# Designing a minibinder for ThiS, change by change

The target is the thiamine biosynthesis protein ThiS: MEVSLNGESITLSNESLREALCEIGYDPEQQGIAVAINMSVVPRSEWSETNICNGDRIDIVGGKQGG

The starting design is a 94-residue minibinder: SKLTKEELIEEFLRLMLRIFLAVLEKAEAKGDEKKAEEVTEEYKKARRKAKKVLRNANEKKLEKLEKIVKKTAKAGGENAEEFIEAMKKFLKED

The site on ThiS centres on strands carrying the nonpolar Ala34, Val35, Ala36 and Val61, along with the acidic Asp59. Loops contribute Asn6, Gln31, Gly32, Met39, Val41, Pro43 and Arg57, and a helix supplies Arg44. The binder meets this surface with helices 1 and 2.

All structures and effects described here come from computation, not from laboratory measurement. Each variant is made from and compared with the template, the best design so far.

## 1. What does L17V+A29M do?

In binder helix 1, Leu17 rests against target Ala36, Met39 and Asp59, while Ala29 grazes target Gln31 and Gly32.

Result: The pair is predicted to be damaging. Val17 keeps only target Met39, which binder Leu13 now also meets, and Met29 reaches target Gly32. Reduced packing at position 17 may be responsible, though neither change is isolated here.

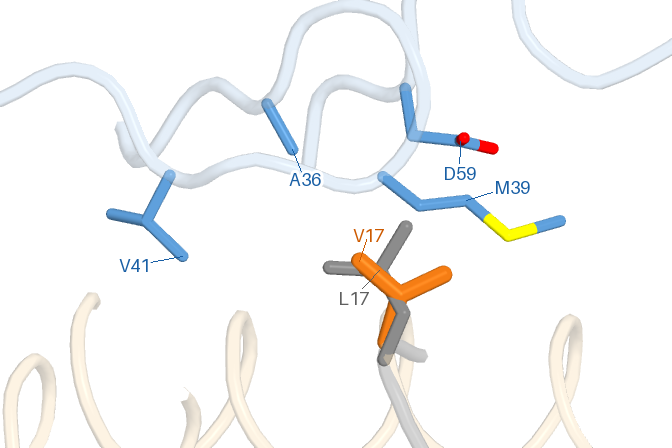
L17V, with the old side chain gray, the new one orange, and target Ala36, Met39, Val41 and Asp59 blue. Here and below, any dashes link polar atoms that lie close in one sampled model; only those that persist from model to model count as bonds in the text.

## 2. How does L17V fare alone?

This variant only shortens binder Leu17, the neighbour of target Ala36, Met39 and Asp59.

Result: The change is predicted to destabilize the complex. Valine merely skims those residues, although binder Leu21 gains target Val35. In this template, leucine's extra reach seems to matter.

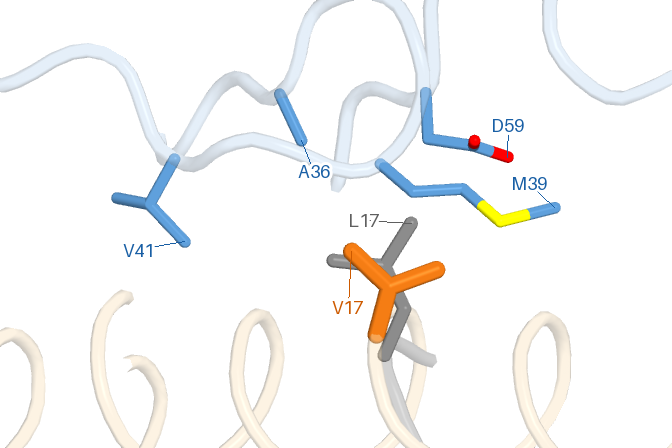
L17V beside target Ala36, Met39, Val41 and Asp59.

## 3. What follows from E25A+T40I?

Binder Glu25, in helix 1, lies against target Gly32, Val61 and Gly62. Thr40, in binder helix 2, contacts target Val41.

Result: This variant is predicted to be advantageous and becomes the template. Ala25 makes only faint contact, while Ile40 stays on target Val41. Removing a charge near nonpolar surface could help, as could pairing valine with a more hydrophobic partner, but the credit cannot be divided.

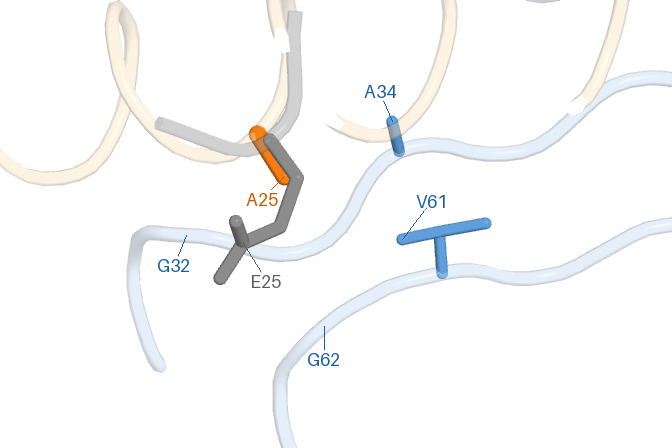
E25A near target Gly32, Ala34, Val61 and Gly62.

## 4. What is the effect of R14H?

Binder Arg14, in helix 1, sits close to another positive residue, target Arg57.

Result: Histidine is predicted to be tolerated, with no clear gain, so the template stays. His14 hydrogen-bonds to target Asp59. Trading a likely repulsion for a bond looks attractive, and the contacts do not explain the lack of benefit.

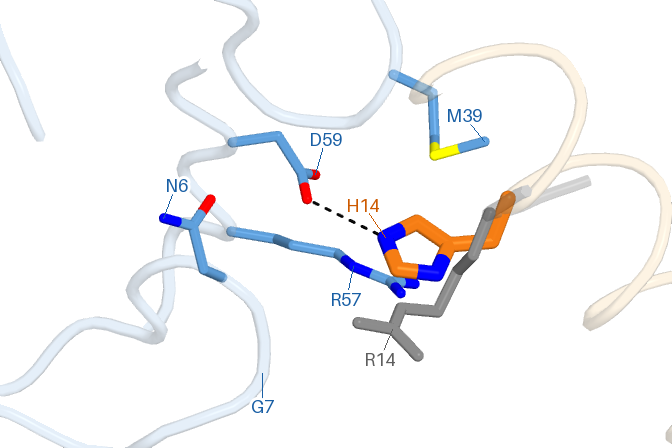
R14H with target Asn6, Met39, Arg57 and Asp59.

## 5. What happens with L17K+R18H?

Binder Leu17 covers target Ala36, Met39 and Asp59. Its neighbour Arg18 hydrogen-bonds to target Asn6 and forms a salt bridge with Asp59.

Result: Together, the changes are predicted to be damaging. Lys17 retains target Ala36 and Met39, bonds to the Asn38 backbone and takes over the Asp59 salt bridge. His18 hydrogen-bonds to target Asp59 but loses Asn6. The new bonds may not repay the cost of partly burying lysine's charge or losing the arginine.

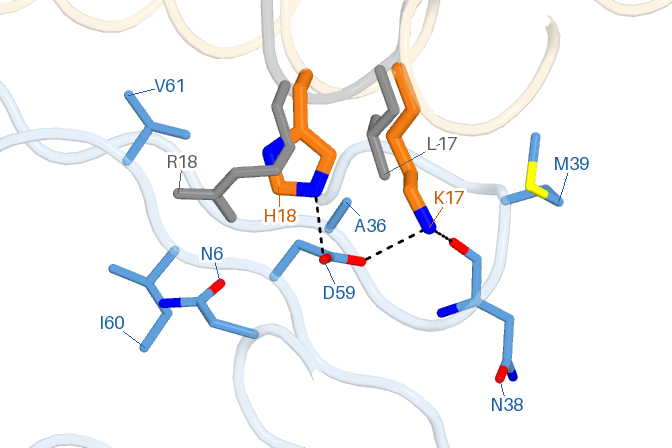
L17K+R18H among target Asn6, Ala36, Asn38, Met39 and Asp59.

## 6. How does Y43S compare?

Tyr43, in binder helix 2, leans on target Val41 and hydrogen-bonds to the backbone of target Met39.

Result: Serine is predicted to destabilize the complex. The hydrogen bond disappears and little contact with target Val41 remains. Serine also has a hydroxyl, but probably cannot span the gap without the ring.

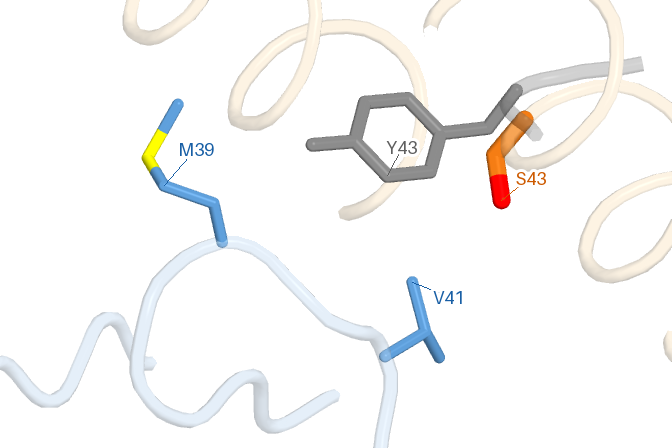
Y43S opposite target Met39 and Val41.

## 7. What does L13Y do?

Leu13, in binder helix 1, only brushes target Met39.

Result: The change is predicted to be neutral and is not kept. Tyr13 is just as peripheral, which may explain the outcome, although binder Arg14 no longer sits close to target Arg57.

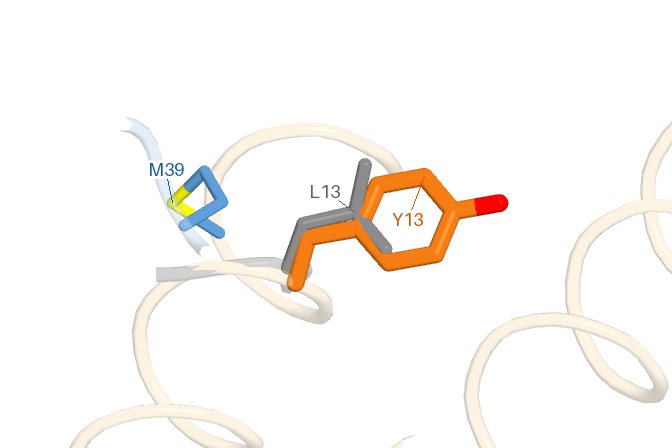
L13Y near target Met39.

## 8. What comes of L17N+A29K?

Binder Leu17 touches target Ala36, Met39 and Asp59, and binder Ala29 lies at the fringe of target Gln31 and Gly32.

Result: This pair is predicted to be severely damaging. Asn17 keeps target Met39 and hydrogen-bonds to Asp59 but loses Ala36, while Lys29 meets target Gly32. A polar amide plausibly suits this nonpolar patch poorly, though the lysine may contribute.

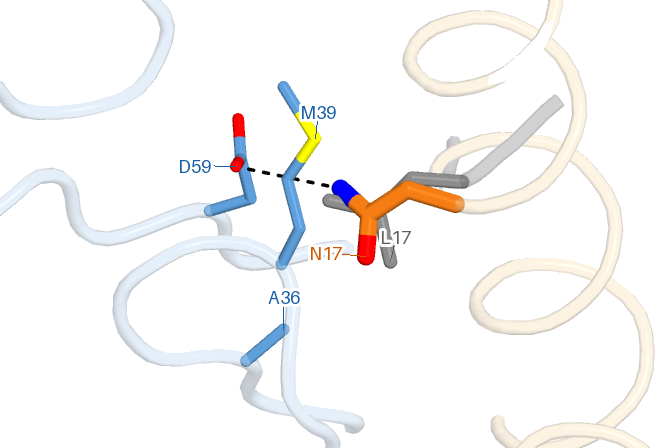
L17N with target Ala36, Met39 and Asp59.

## 9. How does R48K fare?

Arg48, in binder helix 2, has no lasting contact with ThiS.

Result: Lysine is predicted to be tolerated, without benefit, and the template is unchanged. It preserves the charge and likewise stays off the target, so the interface probably feels little difference.

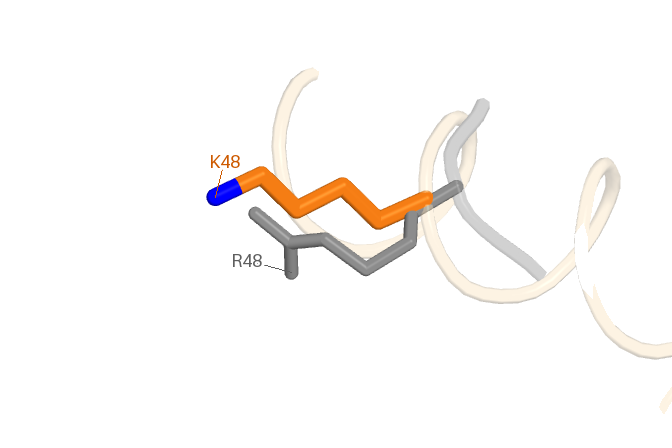
R48K, with no target residue near enough to draw.

## 10. What is the effect of E28D+F83M?

Glu28, in binder helix 1, forms a salt bridge with target Arg44. Phe83, in binder helix 4, does not engage the target consistently.

Result: The variant is predicted to stabilize the complex, and both changes enter the template. Asp28 keeps the salt bridge, nestles against target Gln31 and Gly32, and hydrogen-bonds to the Gly32 and Ile33 backbone. The shorter acid appears to fit more closely, but a contribution from binder Met83 cannot be excluded.

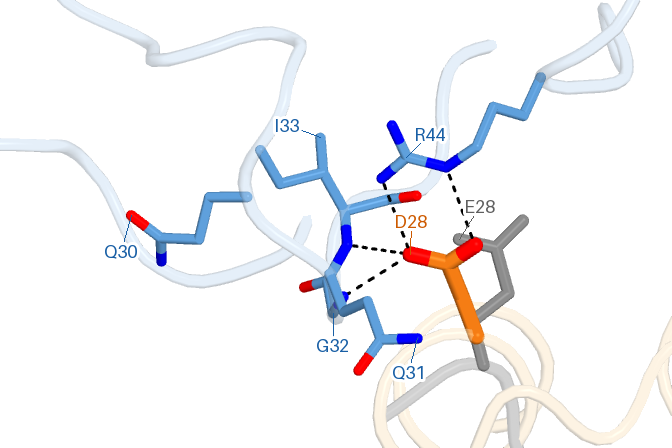
E28D with target Gln31, Gly32, Ile33 and Arg44.

## 11. What happens with A29D+Y43H?

Binder Ala29 grazes target Gln31 and Gly32, while binder Tyr43 contacts target Val41 and bonds to the Met39 backbone.

Result: The combination is predicted to be neutral and is not adopted. His43 loses the hydrogen bond but stays against target Val41, and Asp29 meets target Gly32. Set beside Y43S, this hints that the ring matters more than the bond, unless Asp29 is compensating.

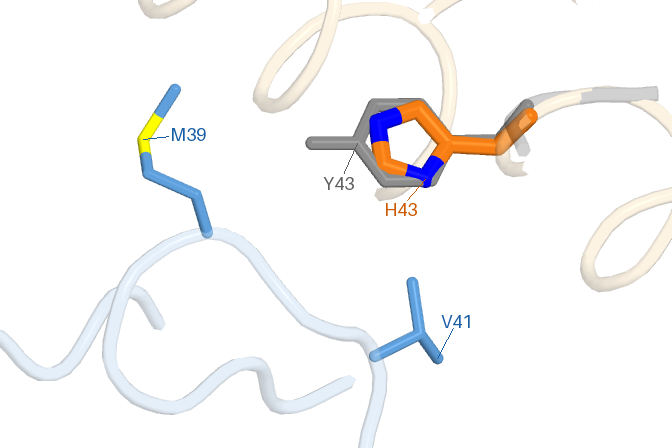
Y43H beside target Met39 and Val41.

## 12. What does L24F+D28S do?

In binder helix 1, Leu24 sits on target Ala34, and Asp28 engages target Arg44 and the Gly32 and Ile33 backbone.

Result: These changes are predicted to destabilize the complex greatly. Phe24 adds target Val41, but Ser28 loses the salt bridge and backbone bonds. Binder Ala25 and Ile40 also lose target Val61 and Pro43, respectively. The missing polar anchor, a shift caused by the bulky ring, or both could be responsible.

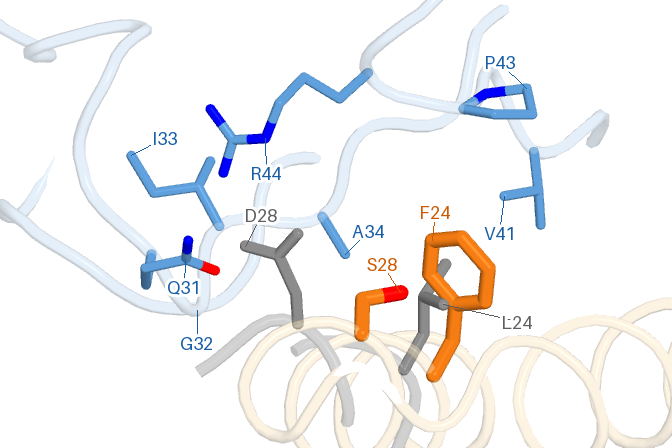
L24F+D28S among target Gly32, Ile33, Ala34, Val41 and Arg44.

## 13. How does R18E+L24P compare?

Binder Arg18 bonds to target Asn6 and Asp59, and binder Leu24 contacts target Ala34.

Result: The pair is predicted to be severely damaging. No reliable binding arrangement emerges, so new contacts cannot be described. Glutamate might repel target Asp59, and proline, which lacks a backbone amide hydrogen, might disrupt helix 1.

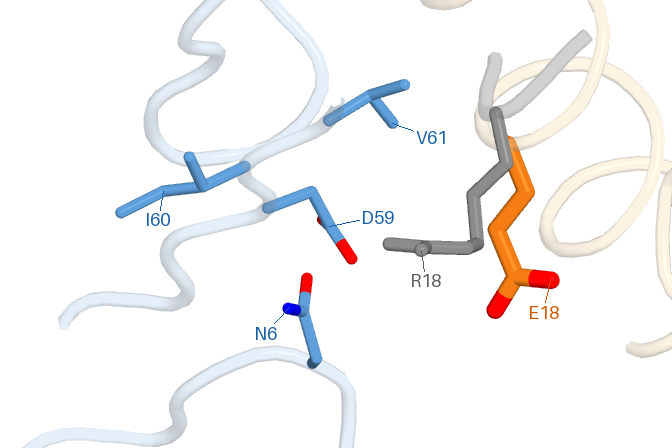
R18E with target Asn6, Asp59, Ile60 and Val61.

## 14. What does L17V do in the present template?

Binder Leu17 still touches target Ala36, Met39 and Asp59, now in a design carrying E25A+E28D+T40I+F83M.

Result: Here valine is predicted to be tolerated, though it brings no gain and is not kept. Val17 holds only target Met39, joined by binder Leu13. The same change was unfavorable in variant 2, so improvements elsewhere may cushion the lost packing.

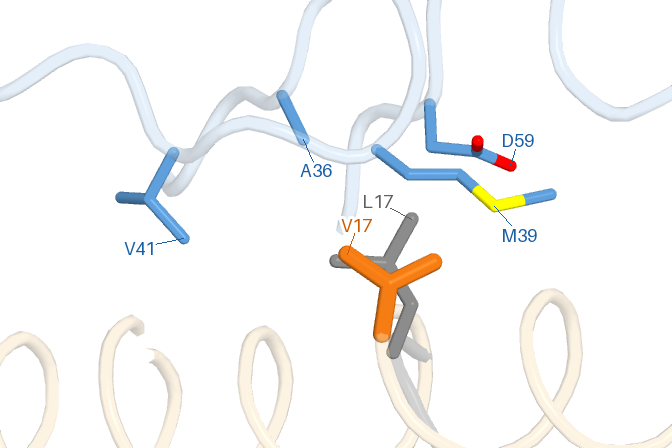
L17V facing target Ala36, Met39, Val41 and Asp59.

## 15. What comes of I19L?

Ile19 belongs to binder helix 1 and makes no sustained contact with ThiS.

Result: Leucine is predicted to be advantageous and joins the template. It also stays off the target, so contacts do not explain the gain. Leucine generally favors helices more than isoleucine does, and might steady this one.

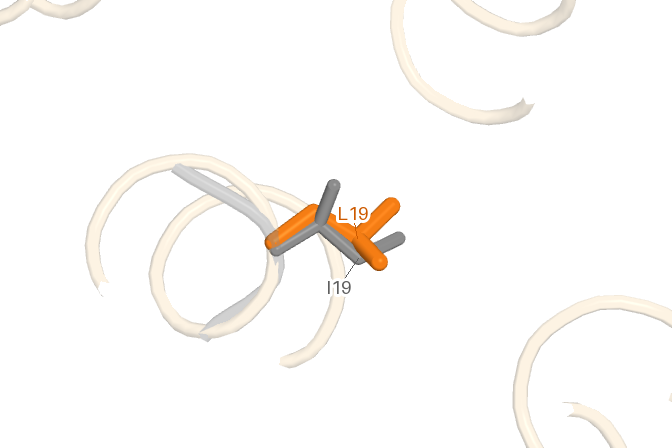
I19L, with no target residue close enough to show.

## 16. How does L17P+Y43R fare?

Binder Leu17 lies over target Ala36, Met39 and Asp59. Binder Tyr43 rests on target Met39 and Val41 and bonds to the Met39 backbone.

Result: The variant is predicted to destabilize the complex strongly. Pro17 retains only target Met39, whereas Arg43 preserves the backbone bond and the Val41 contact. Binder Arg47 gains a hydrogen bond to target Ser40. A proline within helix 1 is the likelier culprit, though it is not tested alone.

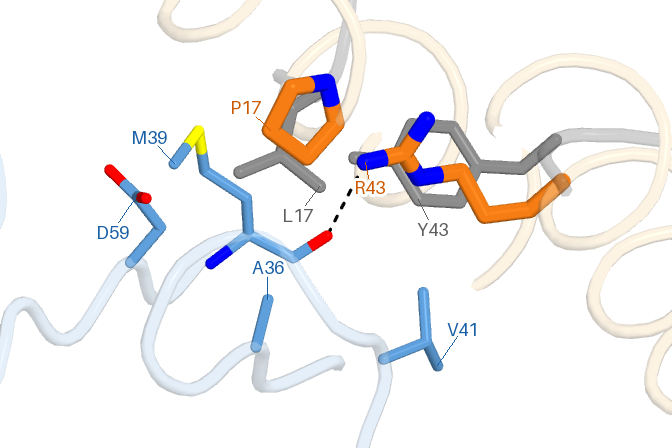
L17P+Y43R with target Ala36, Met39, Val41 and Asp59.

## 17. What follows from E10P+A22G?

Early in binder helix 1, Glu10 forms a salt bridge with target Arg57. Farther along, Ala22 skims target Val61.

Result: This pairing is predicted to be tolerated, leaving the template as it is. Pro10 gives up the salt bridge, and Gly22 remains marginal. That bridge may contribute little, and proline is often easier to accommodate toward a helix's start.

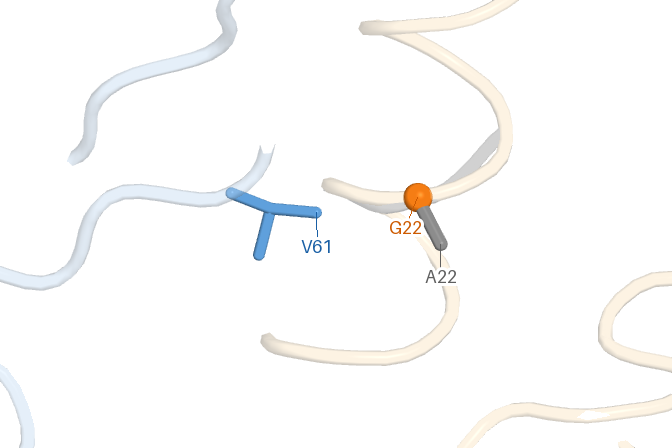
A22G near target Val61.

## 18. What is the effect of L17I+A22P?

Binder Leu17 contacts target Ala36, Met39 and Asp59, while binder Ala22 just reaches target Val61.

Result: The changes are predicted to be damaging and are dropped. Ile17 loses target Asp59, Pro22 presses against target Val61, and binder Leu21 loses target Val35. Either isoleucine's different branching or a proline distortion could disturb the fit of helix 1.

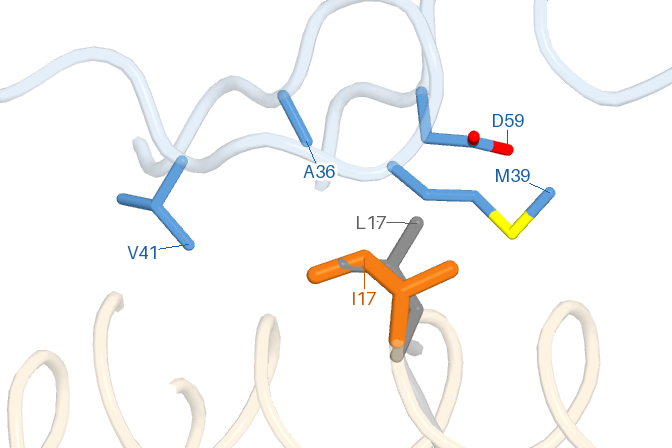
L17I beside target Ala36, Met39, Val41 and Asp59.

## What ThiS wants from a binder

The best design carries I19L+E25A+E28D+T40I+F83M: SKLTKEELIEEFLRLMLRLFLAVLAKADAKGDEKKAEEVIEEYKKARRKAKKVLRNANEKKLEKLEKIVKKTAKAGGENAEEMIEAMKKFLKED

Its interface is modelled with confidence, and its changes together are predicted to stabilize the complex greatly relative to the start.

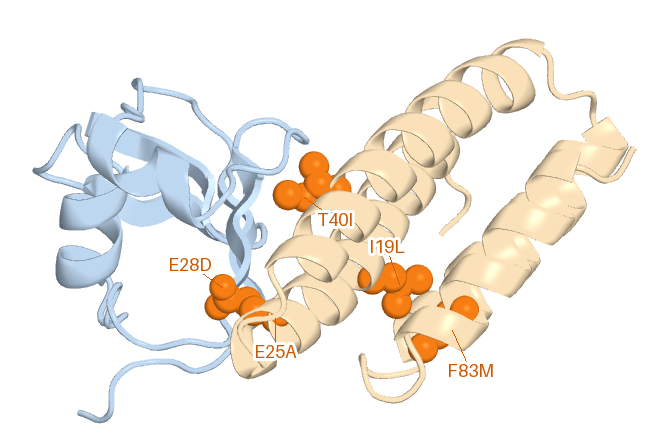
The whole complex, with the target pale blue, the binder pale orange and side chains that differ from the start as orange spheres.

The predictions favor a nonpolar helix face across the target's strands. Binder Leu17, Leu21 and Leu24 cover the area around target Ala34, Ala36, Met39 and Val61, with a small Ala25 alongside. Leucine is the safest choice at position 17, where valine is tolerated only in a later template. Leu21 is never varied, so its importance is inferred from contacts. On helix 2, the favored design places hydrophobic Ile40 against target Val41 and Pro43, and a ring at position 43 against target Val41.

Polar anchors flank this patch. Binder Arg18 pairs with target Asn6 and Asp59, and the short acid Asp28 reaches both target Arg44 and the Gly32 and Ile33 backbone. The salt bridge from binder Glu10 appears dispensable, while Leu19 is predicted to help without steadily touching the target.

The predictions disfavor shrinking binder Tyr43 to serine. From paired changes, and so less certainly, they also argue against polar residues at position 17, giving up Arg18 or Asp28, and proline at positions 17, 22 or 24.